User: What stands out at this site on MepB, a protein from Bacilli?

Model: A phenylalanine on one of its strands, which offers a greasy surface in a site otherwise rich in lysines.

User: Here is the target: MDSEKLLLEMFRDIEDLDLSIKGYEDQNKDYEAILVEINQTLYRCRRAKLTPKKKGYFVALWEKNKFNKNQTYNDQNMPGKLIITVIDGPQIGLFIIPRWTLIEKGILQTASQKGKMAFRIYPPWSKDLNDTASQTQTWQLDYFIDLSDVVDAKKIRQLI

And here is the starting minibinder, 92 residues long: MELNQEEQLELIRKMYNYLEKHYSGVEMDADRMREVLAEFEREVGAEVPDSMKEDIAKAFREAGGKNPLNVMLMLLSEVSDDETVSAAQFEQ

Modelled complex:
């Protein structure tokens, strides 16, 4: 699993940050669904994928309910942060998005919103975006860490 | 006959619901999915455009998708003006 390997390698050399794999969410293998723990804090992970027509990357974020139907995650069953990796040849990065942002953007189900099964991710190298996608990229970049070259351990510590 | 955006979205939702009902948790490749689409057309009385069948096959071969429900979510994202796939689209 490419995203698992990336996370293990990236955190190996960062002092005082221990990452371990806590589980595999088999229902979303296509998006490399795993749970990791970093210094005793749990994170949900997905790998976003390039799509054939639209710019940017796509990630599915759903679970099966007890009736074997897909449902959105609610604010109570999501770890405090979501990690989304992008691995596209030499262009490598990740987003660490807090739960409160996922709620604010309508992604997680709450009493007042139904949530989203999937959404798009726009690293800084996604260019020529329409107005809606550009606005989405703008807020997402607050949570982005570029891993293509030199790893910025300071920003990693700020976002985990 | 060409499908407009609303007709495409409705067809994709019908395929999603069919797959969720009959193939939940089932992994497929492009060849198996082609067979299942033919089954869907017969059982539901629908016609899936050849261009959409090719997009689906391409998603399995090139995007590495094995879960047909995820492929349907991706197709909804490609056809819709929205960047997201809302849970409200699948209520009932």
């Amino acid at each position: 699993m490419d995203s698992e390997k990336l996370l293990l390698e990236m955190f190996r050399d960062i002092e005082d940050l221990d990452l371990s794999i806590k589980g595999y969410e088999d229902q979303n293998k296509d998006y490399e669904a795993i749970l990791v723990e970093i210094n005793q804090t749990l994170y949900r992970c997905r790998r976003a994928k390039l799509t054939p027509k639209k710019k940017g990357y796509f990630v599915a974020l759903w679970e099966k309910n007890k009736f074997n139907k897909n449902q959105t995650y609610n604010d109570q069953n999501m770890p405090g942060k979501l990690i989304i990796t992008v691995i596209d040849g030499p262009q490598i990065g990740l987003f660490i998005i807090p739960r409160w942002t996922l709620i604010e953007k309508g992604i997680l189900q709450t009493a007042s919103q139904k949530g989203k099964m999937a959404f798009r991710i726009y690293p800084p190298w996604s260019k020529d975006l329409n107005d809606t996608a550009s606005q989405t990229q703008t807020w997402q970049l607050d949570y982005f860490i570029d891993l293509s070259d030199v790893v910025d351990a300071k920003k990693i510590r700020q976002l985990i | 006959m060409e499908l407009n955006q609303e007709e495409q979205l409705e067809l994709i939702r019908k395929m999603y619901n069919y797959l969720e009902k009959h193939y939940s948790g089932v992994e497929m490749d492009a060849d198996r999915m082609r067979e299942v689409l033919a089954e869907f057309e017969r059982e539901v009385g629908a016609e899936v455009p050849d261009s959409m069948k090719e997009d689906i096959a391409k998603a399995f071969r090139e995007a590495g998708g094995k879960n047909p429900l995820n492929v349907m979510l991706m197709l909804l994202s490609e056809v819709s003006d929205d960047e997201t796939v809302s849970a409200a689209q699948f209520e009932q």

How do they meet?

Model: The binder's fourth helix lies against that phenylalanine, F58, and its short strand pairs with target M117 and A118. Its first helix reaches the target's N68 to N70 stretch. Every structure and binding effect here comes from computation, with nothing measured.

User: The first trial is E20Q, in the binder's first helix. What happens?

Model: The rank is essentially unchanged, so the start remains the incumbent, the best design so far. Like glutamate, glutamine rests against target K69 and hydrogen-bonds to the backbone of target N70. The charge appears dispensable.

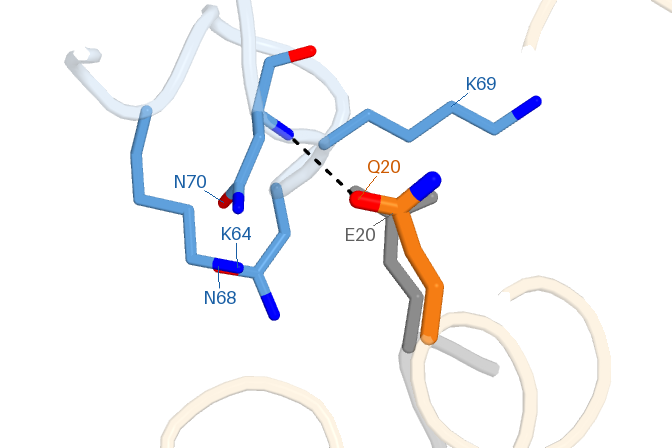
E20Q near target K64, N68, K69 and N70, with the old side chain gray, the new one orange and target residues blue. The close-ups each come from a single predicted structure, whose polar contacts are dashed; the discussion ignores those that don't recur across predictions.

User: What about T84S, on the binder's strand?

Model: It ranks higher and becomes the incumbent. Serine keeps threonine's hydrogen bond to target K116 and its contact with K116 and F119. Only a methyl group is gone, and the contacts do not explain the predicted gain.

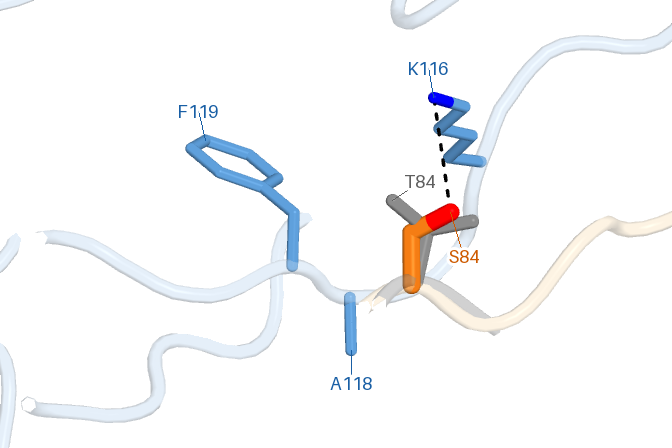
T84S beside target K116, A118 and F119.

User: Next come A87I and E91D, in the binder's tail.

Model: The pair ranks worse. A87 lies against target K114 and makes a backbone hydrogen bond with G115, whereas isoleucine only grazes M117. The shorter D91 gives up the salt bridge to K114, and binder N70 loses a bond to target N28. Bulk at 87 or lost reach at 91 could be responsible.

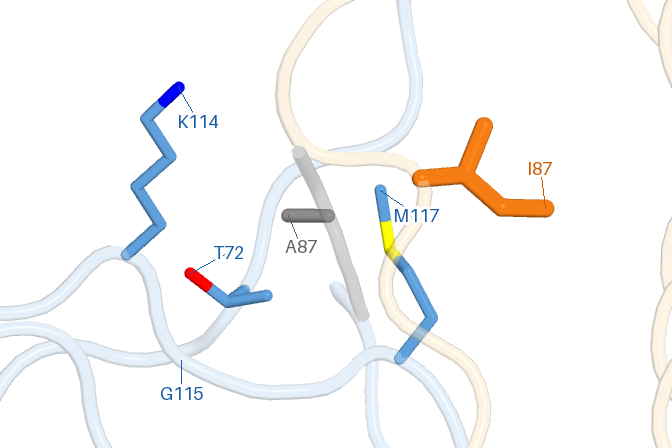
A87I among target T72, K114, G115 and M117.

User: And E20M with E83Q?

Model: That is a predicted loss. Methionine touches target K69 and N70 but cannot make glutamate's bond to the N70 backbone. In the loop before the binder's strand, Q83 keeps the bonds to target T136 and the R120 backbone but drops the one to Y122. Binder N70 also lets go of target N28. Each swap costs a hydrogen bond, so neither can be singled out.

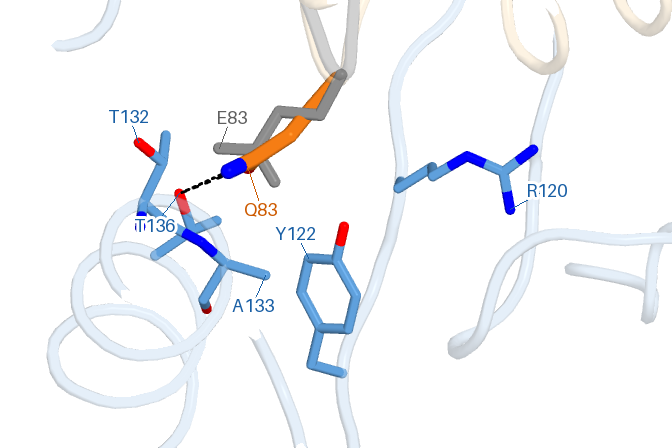
E83Q with target R120, Y122, T132, A133 and T136.

User: How do V85W and A87T fare together?

Model: They are inferior by the score. Binder V85 pairs its backbone with target M117 and A118, and A87 with G115, but both replacements merely brush the surface. Binder E83 also loses its bonds to target R120 and T136. Larger side chains probably pry the strand away, and a few new contacts elsewhere do not compensate.

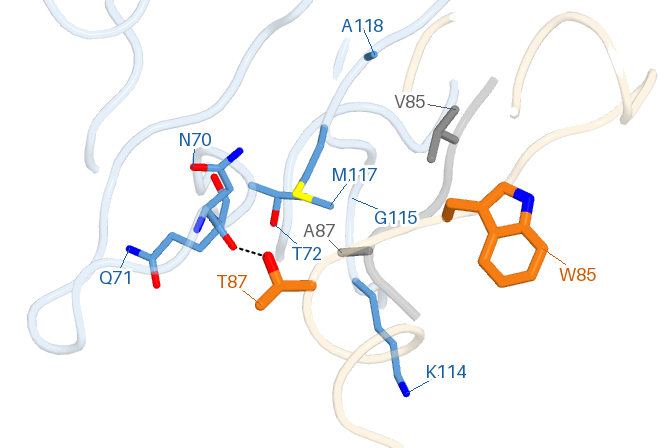
V85W and A87T near target K114, G115, M117 and A118.

User: Suppose L73D, in the fourth helix, is combined with E83A.

Model: The design ranks far lower, and its placement on the target becomes too uncertain to read contacts from. In the incumbent, L73 sits against target F58 and M117, a greasy patch where a charge would be costly. Alanine cannot make E83's side-chain bonds to target Y122 and T136. Either change could plausibly undermine docking.

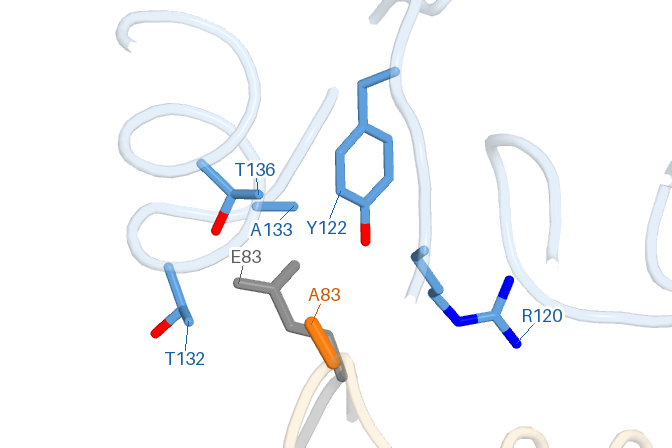
E83A alongside target R120, Y122, T132 and T136.

User: What does L73W do, together with A88R in the tail?

Model: The predicted loss is large. Tryptophan still meets target F58 and M117, and position 88 hardly reaches K114 before or after. However, binder E20, S24 and N70 lose bonds to target N70, N68 and N28, respectively. The big ring may shift the whole binder, though it is not tested apart from the arginine.

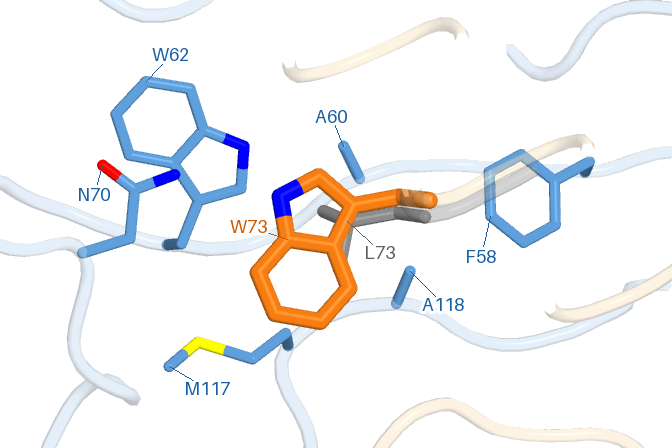
L73W amid target F58, A60, W62 and M117.

User: Further along that helix, what about M74F and E78D?

Model: They rank worse. F74 touches the same target residues as methionine: T51, P52 and F58. D78 keeps contact with K53 but loses glutamate's hydrogen bonds to T51 and the K53 and K54 backbone, plus its salt bridge to R120. Binder N70 also loses a bond to target D30. The shortened acid is the likelier cause, although the swaps come together.

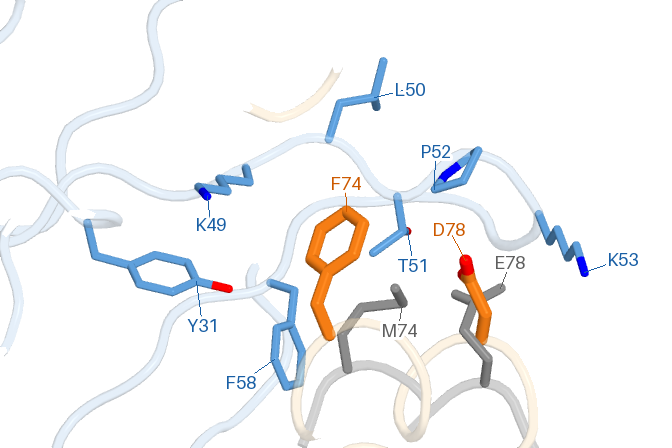
M74F and E78D by target T51, P52, K53 and F58.

User: And E43D, in the second helix?

Model: It ranks level with the incumbent and is not kept. Neither acid makes a lasting contact with the target, so there is little at the interface to change.

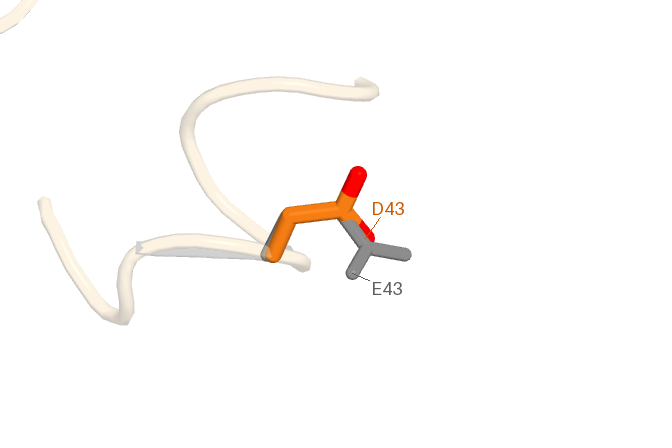
E43D, with no target residue close enough to be drawn.

User: What follows from D55Y, in the third helix?

Model: The rank hardly moves. Aspartate's salt bridge with target K53 gives way to a ring lying against P52 and K53. Elsewhere, binder G64 gains a backbone bond to target K49, while binder S24 and N70 lose bonds. The salt bridge seems replaceable, but the incumbent stays.

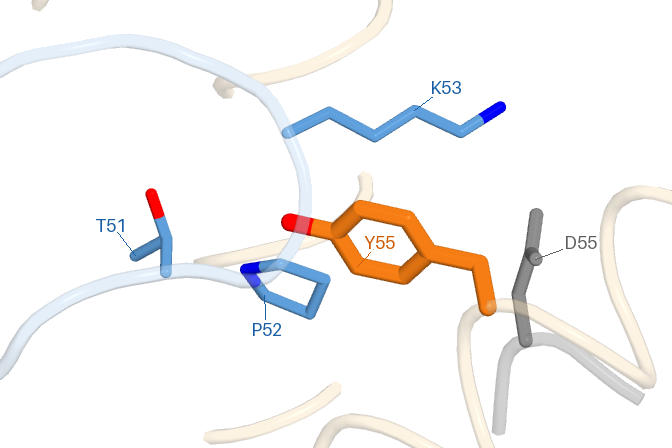
D55Y next to target T51, P52 and K53.

User: Now take G65L, in a loop, with S77N in the fourth helix.

Model: This pair is superior by the score and joins T84S in the incumbent. Glycine scarcely reaches target D30, while leucine settles against D30 and Y31. N77 keeps serine's contacts with target K54, F58 and R120, and also nestles against R120. Binder D82 gains a backbone bond to target K54, though binder M74 leaves P52 and S84 loses its bond to K116. Fuller contact may explain the predicted gain, but the credit cannot be divided.

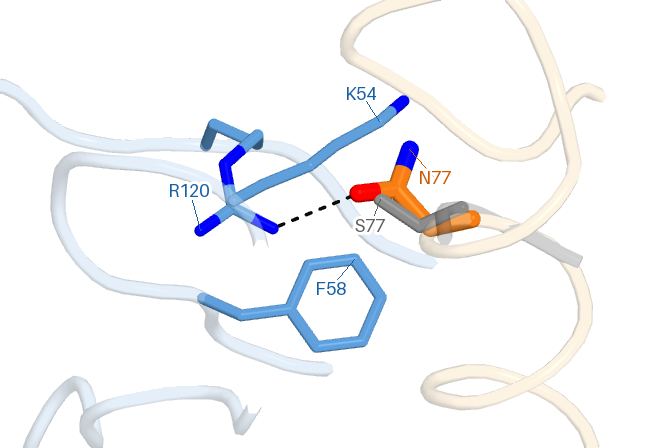
S77N with target K54, F58 and R120.

User: How about E20P and A87R?

Model: The combination ranks lower. Proline, a poor fit for most helices, loses touch with the target, and nearby binder Y16 and S24 lose hydrogen bonds too. R87 abandons target K114 and G115 for the backbone of target N70. Two separate attachments are disturbed, so either could account for the result.

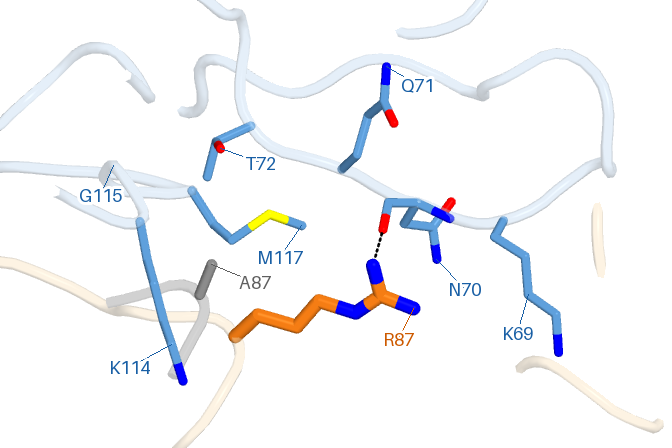
A87R near target N70, T72, K114 and G115.

User: What does L65D do?

Model: It makes no clear difference and is not adopted. Aspartate trades leucine's contact with target D30 and Y31 for a salt bridge to K49, while sitting near the like charge of D30. Those effects may offset each other. Position 65 apparently need not be hydrophobic.

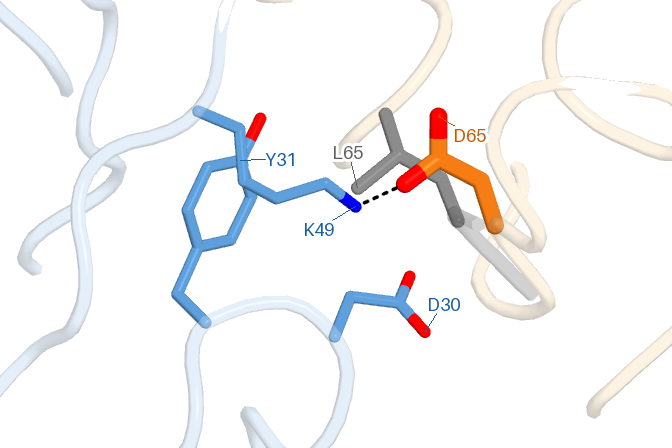
L65D between target D30, Y31 and K49.

User: And D55E with D82N?

Model: The design ranks about the same, leaving the incumbent in place. E55 preserves the salt bridge to target K53. Loop residue 82 bonds to target K54 through its own backbone, which asparagine supplies just as aspartate does.

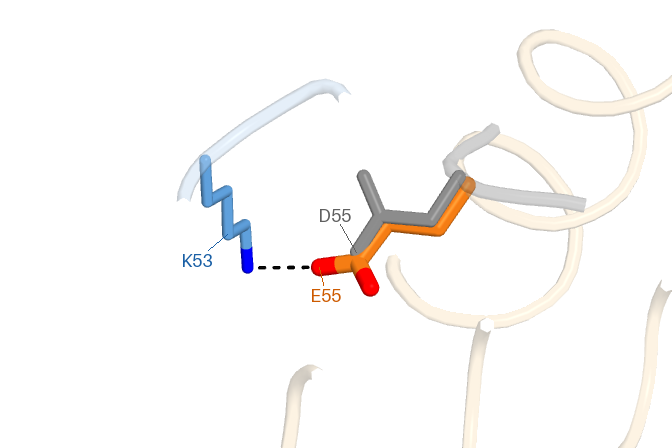
D55E beside target K53.

User: Back on the binder's strand, what about S86A?

Model: There is no real predicted change, and the swap is dropped. Both side chains only skim target G115 and K116, so the hydroxyl seems to contribute little. Elsewhere, binder V85 gains contact with target F58 and binder E78 loses its hold on K54.

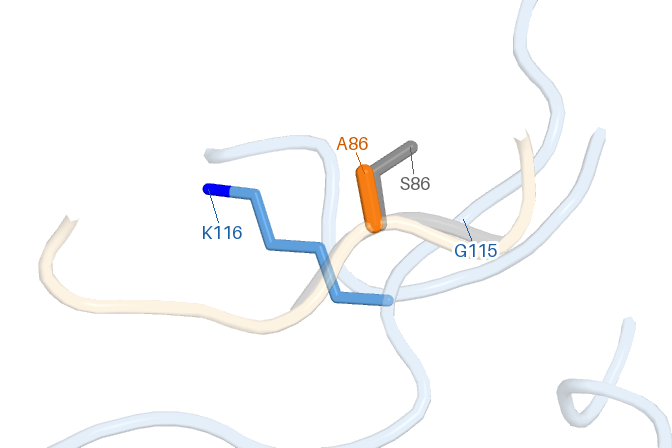
S86A near target G115 and K116.

User: How do A63E, in the third helix, and N67S, in the following loop, compare?

Model: They roughly tie with the incumbent, which stands. E63 loses alanine's backbone bond to target K49 and makes only glancing contact. S67 retains the backbone bond to target D30. The K49 bond looks expendable, or is balanced by new contacts from binder E78 and A87.

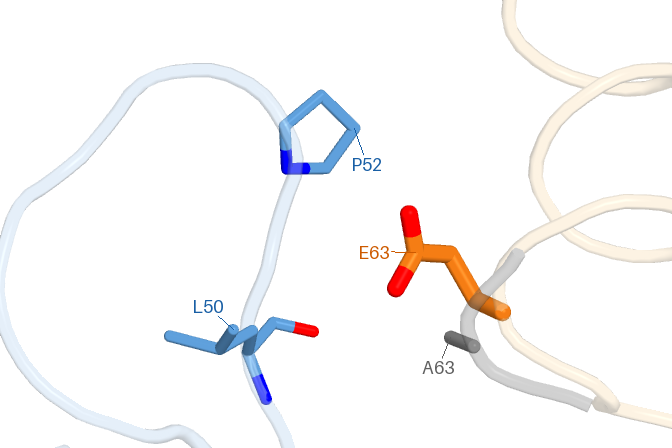
A63E by target L50 and P52.

User: What if D55E is paired with N77W?

Model: That ranks worse. E55 still forms the salt bridge to target K53. W77 lies against target F58 and R120 but loses asparagine's hydrogen bonds to K54 and R120, and binder E78 loses its bonds to T51 and the K53 backbone. Since D55E made no evident difference alongside D82N, the bulky tryptophan is the likelier cause.

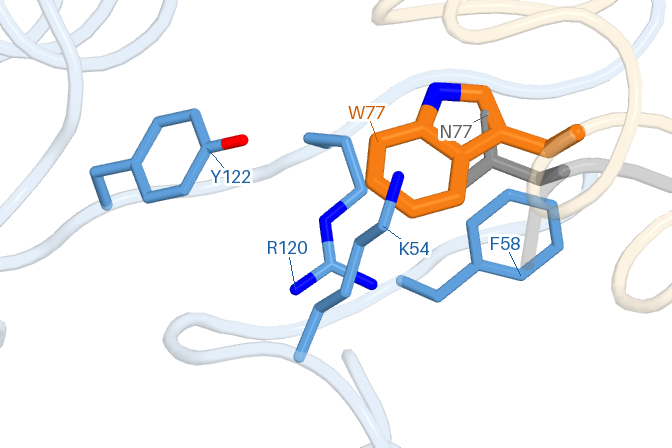
N77W among target K54, F58, R120 and Y122.

User: Which design comes out best overall?

Model: The one carrying G65L, S77N and T84S. It ranks far higher than the start, and its interface is predicted with confidence.

Its sequence is: MELNQEEQLELIRKMYNYLEKHYSGVEMDADRMREVLAEFEREVGAEVPDSMKEDIAKAFREAGLKNPLNVMLMLLNEVSDDESVSAAQFEQ

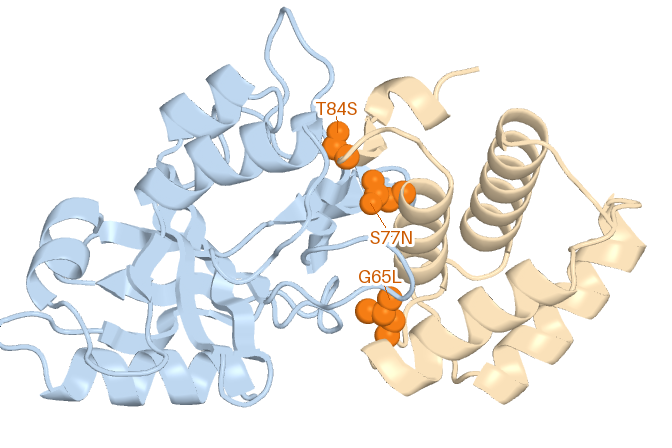
The final complex, with the target pale blue, the binder pale orange and side chains that differ from the start as orange spheres.

User: So what does this target want from a binder?

Model: The predictions favor a helix with moderately sized hydrophobic side chains over target F58, namely binder L73 and M74, flanked by polar ones. Binder N70 bonds to target N28, D30 and W62, N77 to R120, and the long E78 to T51 and the K53 and K54 backbone.

They also favor a closely paired strand with compact residues: binder S84, V85 and A87. On either side, binder E83 bonds to target Y122 and T136, and E91 forms a salt bridge with K114. At binder position 20, glutamate and glutamine serve equally in reaching the backbone of target N70. Binder positions 43, 55, 63, 65, 67, 82 and 86 tolerate the alternatives tried.

The things to avoid, all inferred from paired swaps, are charge at binder position 73, added bulk at 73, 85 and 87, tryptophan at 77, shorter acids at 78 and 91, and side chains that give up the hydrogen bonds at 20 and 83.